The starting design is a 78-residue helical minibinder set against carbon monoxide dehydrogenase from Nocardioidaceae, shown here as what may be a single domain.

Target: MRFQGERQVQAPATRVWAALHDRDVLREIITGCEDMRPLTGGVYAATLAARVGPMADSYRGTFSITDVRDGSDLRVRVEAKGRCGRLSVDLRVRLLDTPGHCSTTLRYDAEATVGGLVSRLGRAALTVAGGHFTGCFFRDLDRALRHEVSVGTPSLAV

Starting binder: NNLSEEERAKRRRKFKKAQIKRLFKKLIEKARKKGQKELKKQAEKFLKDVEKMSDKEVEKLYSEMVGLLAFMFTVLDN

Backbone model:
């Protein structure tokens, strides 16, 4: 299943790029991330939790970040497995800077596939989950970048 | 009254299937309330398949079904 779109965040592209390569920031903005550690060459091991009351599951896997064009284009590949199945994601991200506005448009394009029991809910499950995690990710990224701007860089916007 | 282990296992399997069916019905209602029409439709189809499964078949997939339900309620609640 393919997901694509654009989101605007209130930070320069250099700051967005740095945040997407900072594992402490990534750990905080990836929903449910409880354990994230580097391996080699831009590869990370991670554990993600899903919880509703007494019901819980966890997903273990890896993701890799590859710079396609320094400062603007990157690719993220995710492979994860939990009790209800497995997930594979191939994500491409492009940063489009808006000079003088201190803002960046993130253009994203992802291909996701699922196997195991989760596939029984088909594309509907992926659509709902994709919308949820995309929303959480960009909200938390924007919050993280706005905090950095407040502390480290004066606003130049009028 | 002392039940054999076999009888206790049968009761546990029956309870597990009943619980899974109940949770799928709750998922279907949540999907309806959230306007997720396709998810509702797919969850209804899956519930019909669960209803056709034996208690032993559901038990073999119980952990996987709990994981799926926990996940879907998580993403629908937020």
């Amino acid at each position: 299943m393919r997901f694509q779109g654009e989101r605007q965040v209130q930070a320069p592209a250099t700051r967005v790029w740095a945040a997407l390569h900072d594992r402490d920031v990534l750990r905080e903005i990836i929903t449910g991330c409880e354990d994230m550690r580097p391996l080699t060459g831009g590869v990370y091991a991670a554990t993600l939790a899903a919880r509703v009351g007494p019901m819980a599951d966890s997903y273990r896997g890896t993701f890799s970040i590859t710079d396609v064009r320094d400062g603007s284009d990157l690719r993220v590949r995710v492979e994860a497995k939990g009790r209800c199945g497995r997930l594979s994601v191939d994500l491409r991200v492009r940063l489009l800077d808006t000079p003088g506005h201190c803002s960046t448009t993130l253009r994203y394009d992802a291909e996701a596939t699922v196997g195991g029991l989760v596939s029984r809910l088909g594309r509907a499950a992926l659509t709902v989950a994709g919308g949820h995690f995309t929303g959480c990710f960009f909200r938390d990224l924007d919050r993280a970048l706005r905090h950095e701007v407040s502390v480290g860089t004066p606003s130049l916007a009028v | 009254n002392n039940l054999s282990e076999e009888e206790r296992a049968k009761r546990r399997r029956k309870f597990k299937k009943a619980q899974i069916k109940r949770l799928f019905k709750k998922l279907i209602e949540k999907a309806r309330k959230k306007g997720q029409k396709e998810l509702k439709k797919q969850a209804e189809k899956f519930l019909k398949d669960v209803e056709k499964m034996s208690d032993k078949e559901v038990e073999k997939l119980y952990s996987e079904m709990v994981g799926l339900l926990a996940f879907m309620f998580t993403v629908l609640d937020n």

The binder's third helix supplies most of the interface, lying between the target's strands around Val52 and Met55 and its helical stretch from Leu117 to Phe133. The binder's second helix flanks that stretch, while its first reaches target Met55. All structures and outcomes here are computed predictions, not measurements. Each candidate makes swaps in the reference, the best binder so far, and is compared with it.

The first candidate, p.Glu64Met, ranks far lower than the starting design. Binder Glu64 lies against target Arg83 and Leu117, whereas the methionine version yields no reliable placement. A negative charge beside the arginine may matter, although no new contacts are available to confirm this.

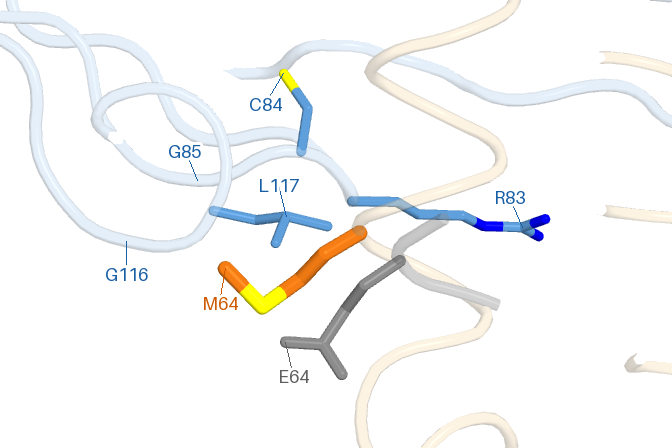
The p.Glu64Met swap near target Arg83 and Leu117, with the old side chain gray, the new one orange and target residues blue. Dashes in these pictures mark polar contacts in a single prediction; the text counts only contacts that most of the models share.

With p.Phe46Trp, predicted affinity is much lower. Binder Phe46 rests on target Leu117, Arg120 and Leu121, and with tryptophan the complex cannot be modelled convincingly. The larger ring system plausibly overfills the space.

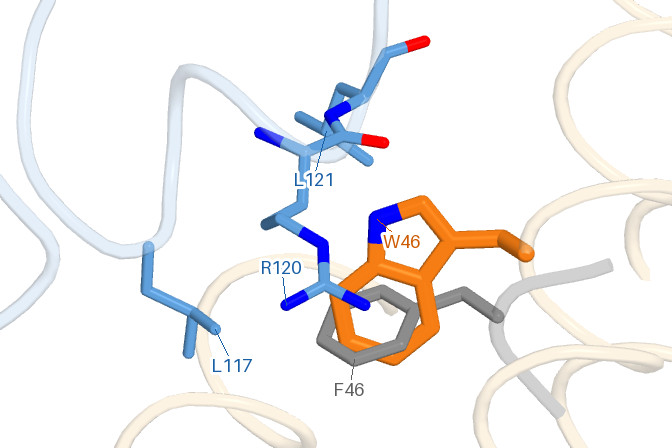
The p.Phe46Trp swap beside target Leu117, Arg120 and Leu121.

The swap p.Phe71Ser leaves the ranking essentially unchanged and is not kept. The binder gives up nonpolar contact with target Ala129 and Phe133, but the serine hydrogen-bonds to target Tyr59. One interaction may roughly pay for the other.

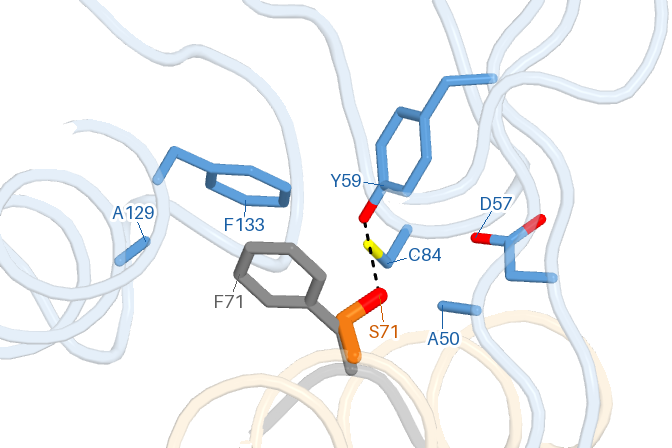
The p.Phe71Ser swap with target Tyr59, Ala129 and Phe133.

Next, p.Leu23Tyr is computed to be favorable and becomes the reference. Leucine meets only target Met55, while tyrosine also covers Val52 and Pro54. A broad ring seems suited to this nonpolar turn between strands. Binder Gln19 and Leu69 also reach target Met55, although binder Phe46 slips off target Leu121.

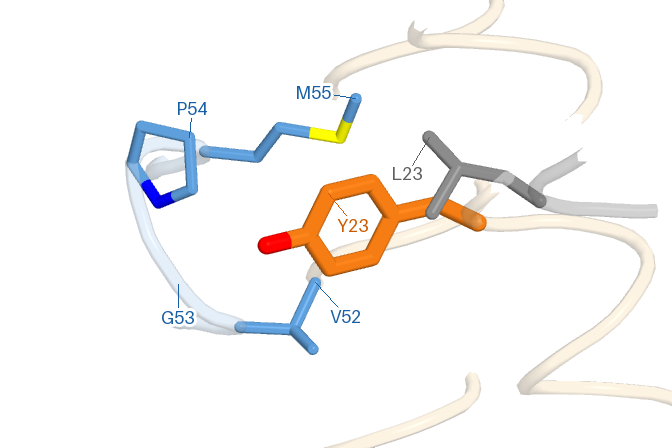
The p.Leu23Tyr swap beside target Val52, Gly53, Pro54 and Met55.

A candidate combining p.Leu68Lys and p.Leu76Tyr ranks far lower. In the reference, binder Leu68 nestles among target Cys84, Leu117, Val118 and Leu121, and binder Leu76 adjoins target Val128. The candidate has no dependable bound arrangement. Burying a lysine's charge could be costly, but the effects of the two swaps cannot be separated.

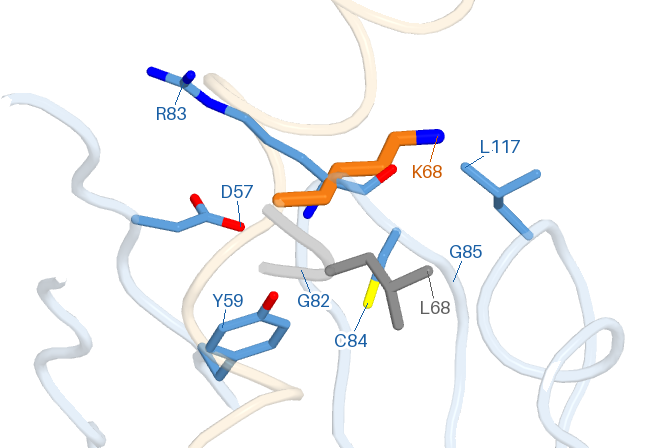
The p.Leu68Lys swap laid onto the earlier design's pose, near target Tyr59, Cys84 and Leu117.

On its own, p.Leu68Val lowers predicted affinity. Valine still touches target Cys84, Leu117 and Val118 but no longer reaches Leu121. Nonpolar character alone is apparently not enough, and the site seems to need leucine's length too.

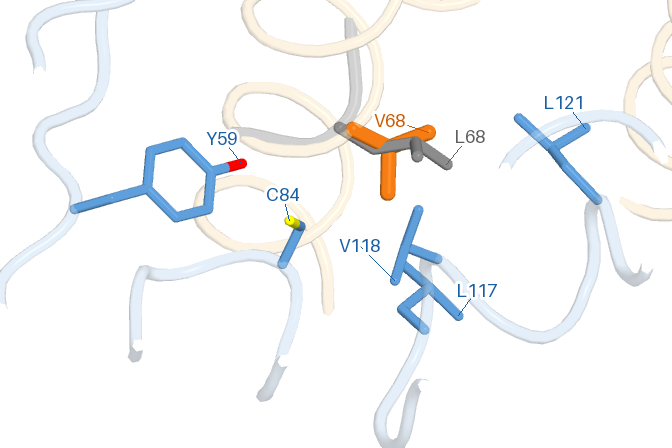
The p.Leu68Val swap among target Cys84, Leu117, Val118 and Leu121.

For p.Glu38Ala, the computed effect is neutral, and the reference stands. Binder Glu38 leans on target Ala124, which alanine only grazes. That contact probably contributes little.

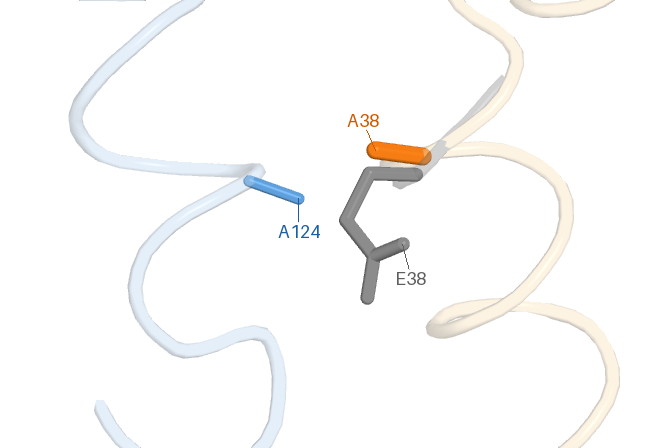
The p.Glu38Ala swap opposite target Ala124.

The candidate carrying p.Ser63Pro ranks higher and is carried forward. Binder Ser63, hydrogen-bonded to target Arg83 at the start, by now only brushes it, as does proline. The differences lie elsewhere: binder Phe46, Ala70 and Phe71 gain target Leu121, Met55 and Val118 respectively, while binder Tyr23, Gln36 and Leu39 lose contacts. Proline often bends a helix, so it may reseat the third helix in a better position.

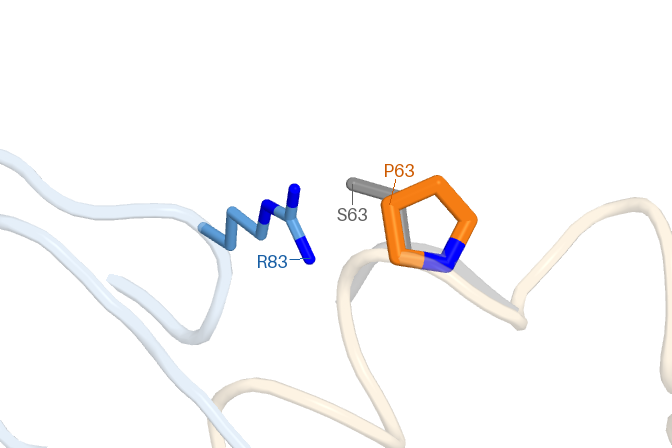
The p.Ser63Pro swap near target Arg83.

In this new setting, p.Phe71Met is computed to be unfavorable. The binder's ring now spans target Val118, Leu121, Ala129 and Phe133, and methionine abandons these for Tyr59. Binder Thr74 also loses its backbone hydrogen bond to target His132. Serine may have been tolerated earlier because it offered a hydrogen bond and replaced a less engaged ring.

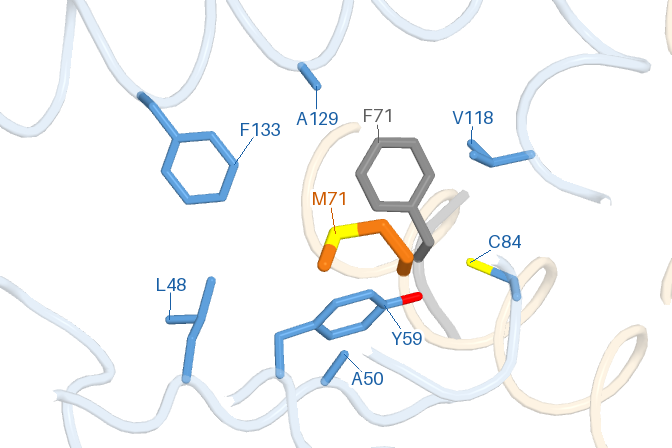
The p.Phe71Met swap with target Tyr59, Val118, Ala129 and Phe133.

Predicted affinity also drops with p.Gln42Glu. Either side chain touches target Leu121, so the local contact does not explain the result. Binder Phe46 and Phe71 lose target Leu121 and Val118 respectively, suggesting that a charge beside this nonpolar patch disturbs the fit.

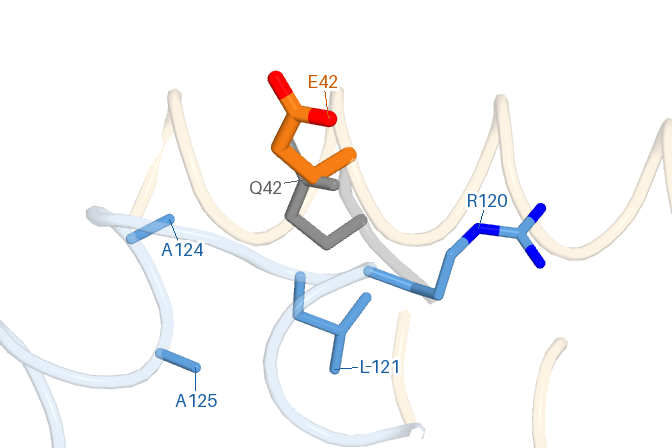
The p.Gln42Glu swap near target Arg120, Leu121, Ala124 and Ala125.

The p.Val66Ala candidate ranks lower. Alanine keeps the contact with target Met55, but binder Ala70 loses that residue, and binder Phe71 leaves target Val118 and Leu121. Valine's bulk may help hold the third helix in place.

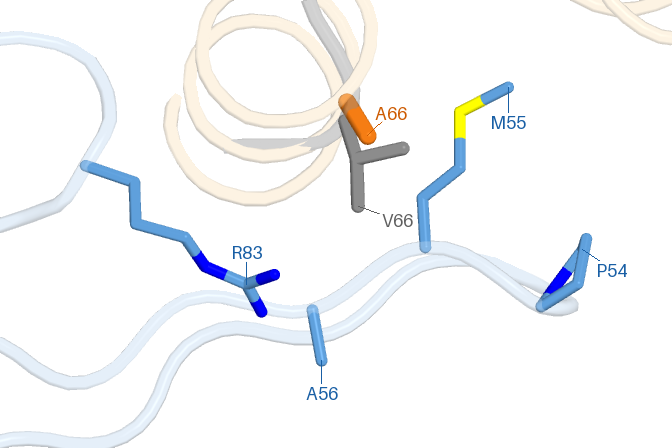
The p.Val66Ala swap beside target Pro54, Met55 and Ala56.

With p.Asp77Glu, predicted affinity stays about level, and the swap is dropped. Both acids, near the binder's C-terminus, make only glancing contact with target His132, so the extra length appears to find no partner.

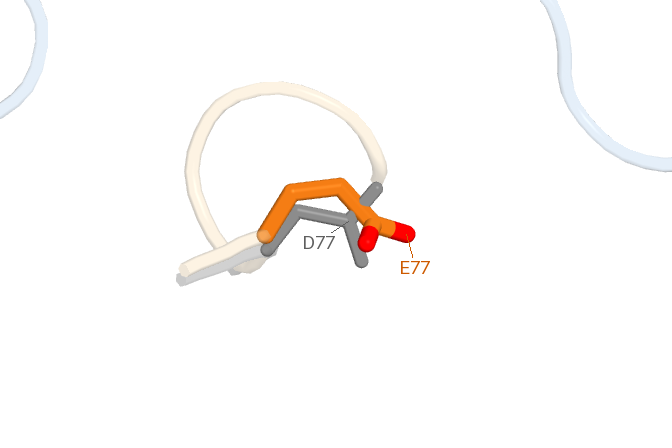
The p.Asp77Glu swap, with no target residue close enough to be drawn.

The swap p.Val75Phe is computed to be strongly unfavorable. Phenylalanine meets the same target residues as valine, Ala129, His132 and Phe133, but the backbone hydrogen bond to His132 disappears. Binder Phe71 also loses target Ala129, and binder Leu39 loses target Val128. The ring probably wedges the surfaces apart.

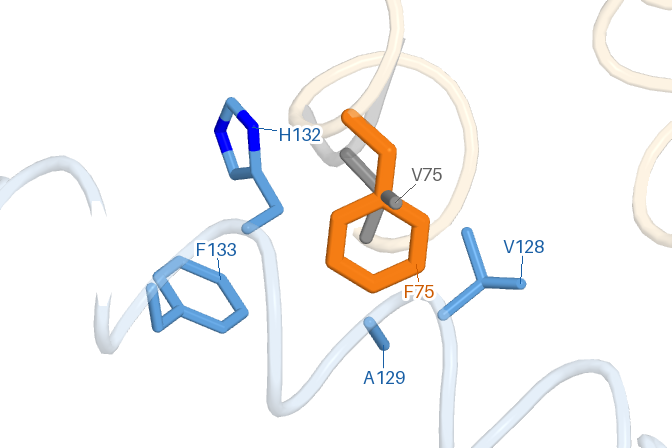
The p.Val75Phe swap against target Val128, Ala129, His132 and Phe133.

Introducing p.Pro63Phe gives a lower rank. Phenylalanine makes fuller contact with target Arg83 than proline does, yet binder Ala70 loses target Met55, and binder Phe71 loses target Val118 and Leu121. As with serine, the result suggests that this position matters more for helix placement than for direct contact.

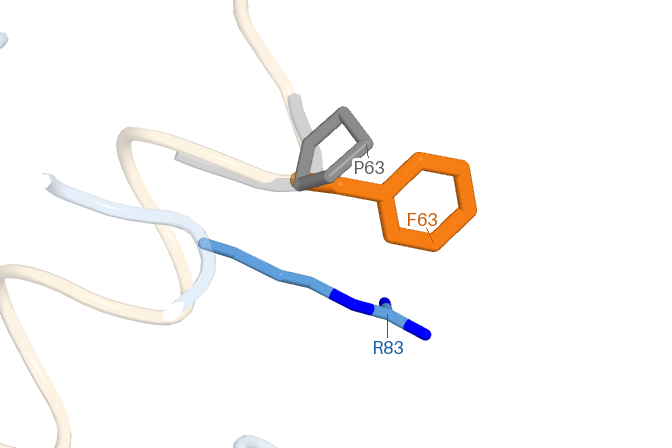
The p.Pro63Phe swap beside target Arg83.

Predicted affinity is higher with p.Ala70Trp, which enters the reference. Alanine touches target Ala50, Met55 and Ala56. Tryptophan instead extends over Ala50, Arg51 and Tyr59 and hydrogen-bonds to the backbone of target Ala49. The strand surface apparently has room for a large ring with a polar NH. Binder Gln42 also gains a hydrogen bond to the backbone of target Gly122, although binder Phe46 parts from target Leu117.

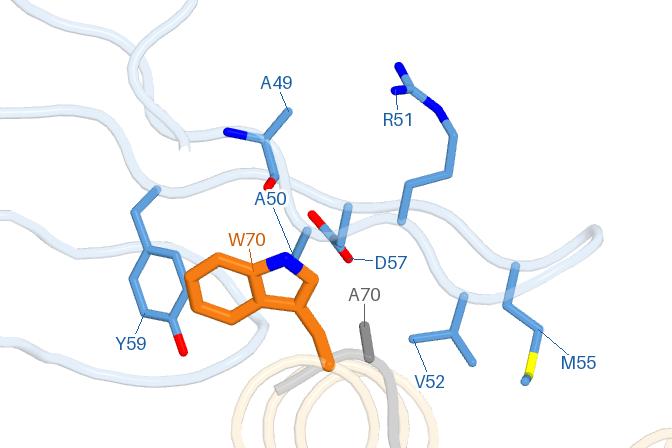
The p.Ala70Trp swap with target Ala49, Ala50, Arg51 and Tyr59.

Together, p.Tyr62Phe and p.Thr74Ser rank higher, and both are kept. Binder position 62 stays against target Met55 while shedding its hydroxyl. Binder position 74 stays against target Phe133, and with serine it forms a backbone hydrogen bond to target His132. Elsewhere, binder Ile20 reaches target Met55, and binder Glu64 hydrogen-bonds to the backbone of target Leu117. These small trims may let the helices settle, but neither swap can be credited alone.

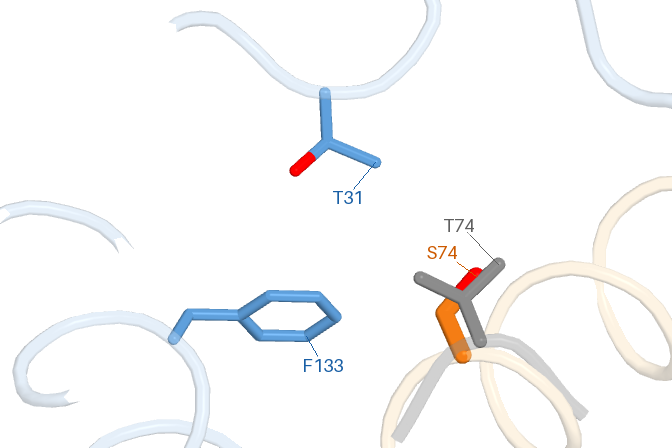
The p.Thr74Ser swap near target Thr31 and Phe133.

That candidate is the best overall, carrying p.Leu23Tyr, p.Tyr62Phe, p.Ser63Pro, p.Ala70Trp and p.Thr74Ser. It ranks far higher than the starting design, and its interface is predicted with confidence.

Final binder: NNLSEEERAKRRRKFKKAQIKRYFKKLIEKARKKGQKELKKQAEKFLKDVEKMSDKEVEKLFPEMVGLLWFMFSVLDN

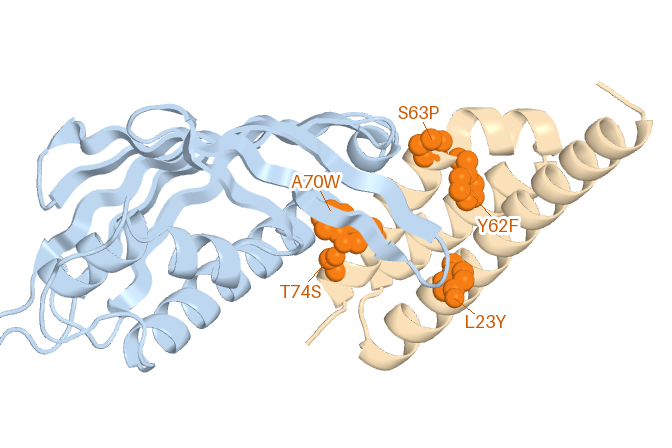
The whole final complex, with the target pale blue, the binder pale orange and side chains that differ from the start as orange spheres.

For this target, the predictions favor broad aromatic cover on the strands and closely sized nonpolar side chains against the helices. On the strand side, binder Tyr23 covers target Val52 through Met55, binder Val66 supplies bulk beside target Met55, and binder Trp70 reaches target Ala50, Arg51 and Tyr59. On the helical side, the target patch of Leu117, Val118 and Leu121 suits leucine at binder position 68 and phenylalanine at 71, while the surface around target His132 suits compact valine at 75.

Around this core, the predictions favor a binder with acidic Glu64, neutral Gln42 and proline at 63, with Phe62 and Ser74 supported only as a pair. Binder positions 38 and 77 tolerate the swaps tried. The changes to avoid are extra bulk at binder positions 46 and 75, shorter side chains at 66 and 68, methionine at 64 or 71, phenylalanine at 63 and negative charge at 42.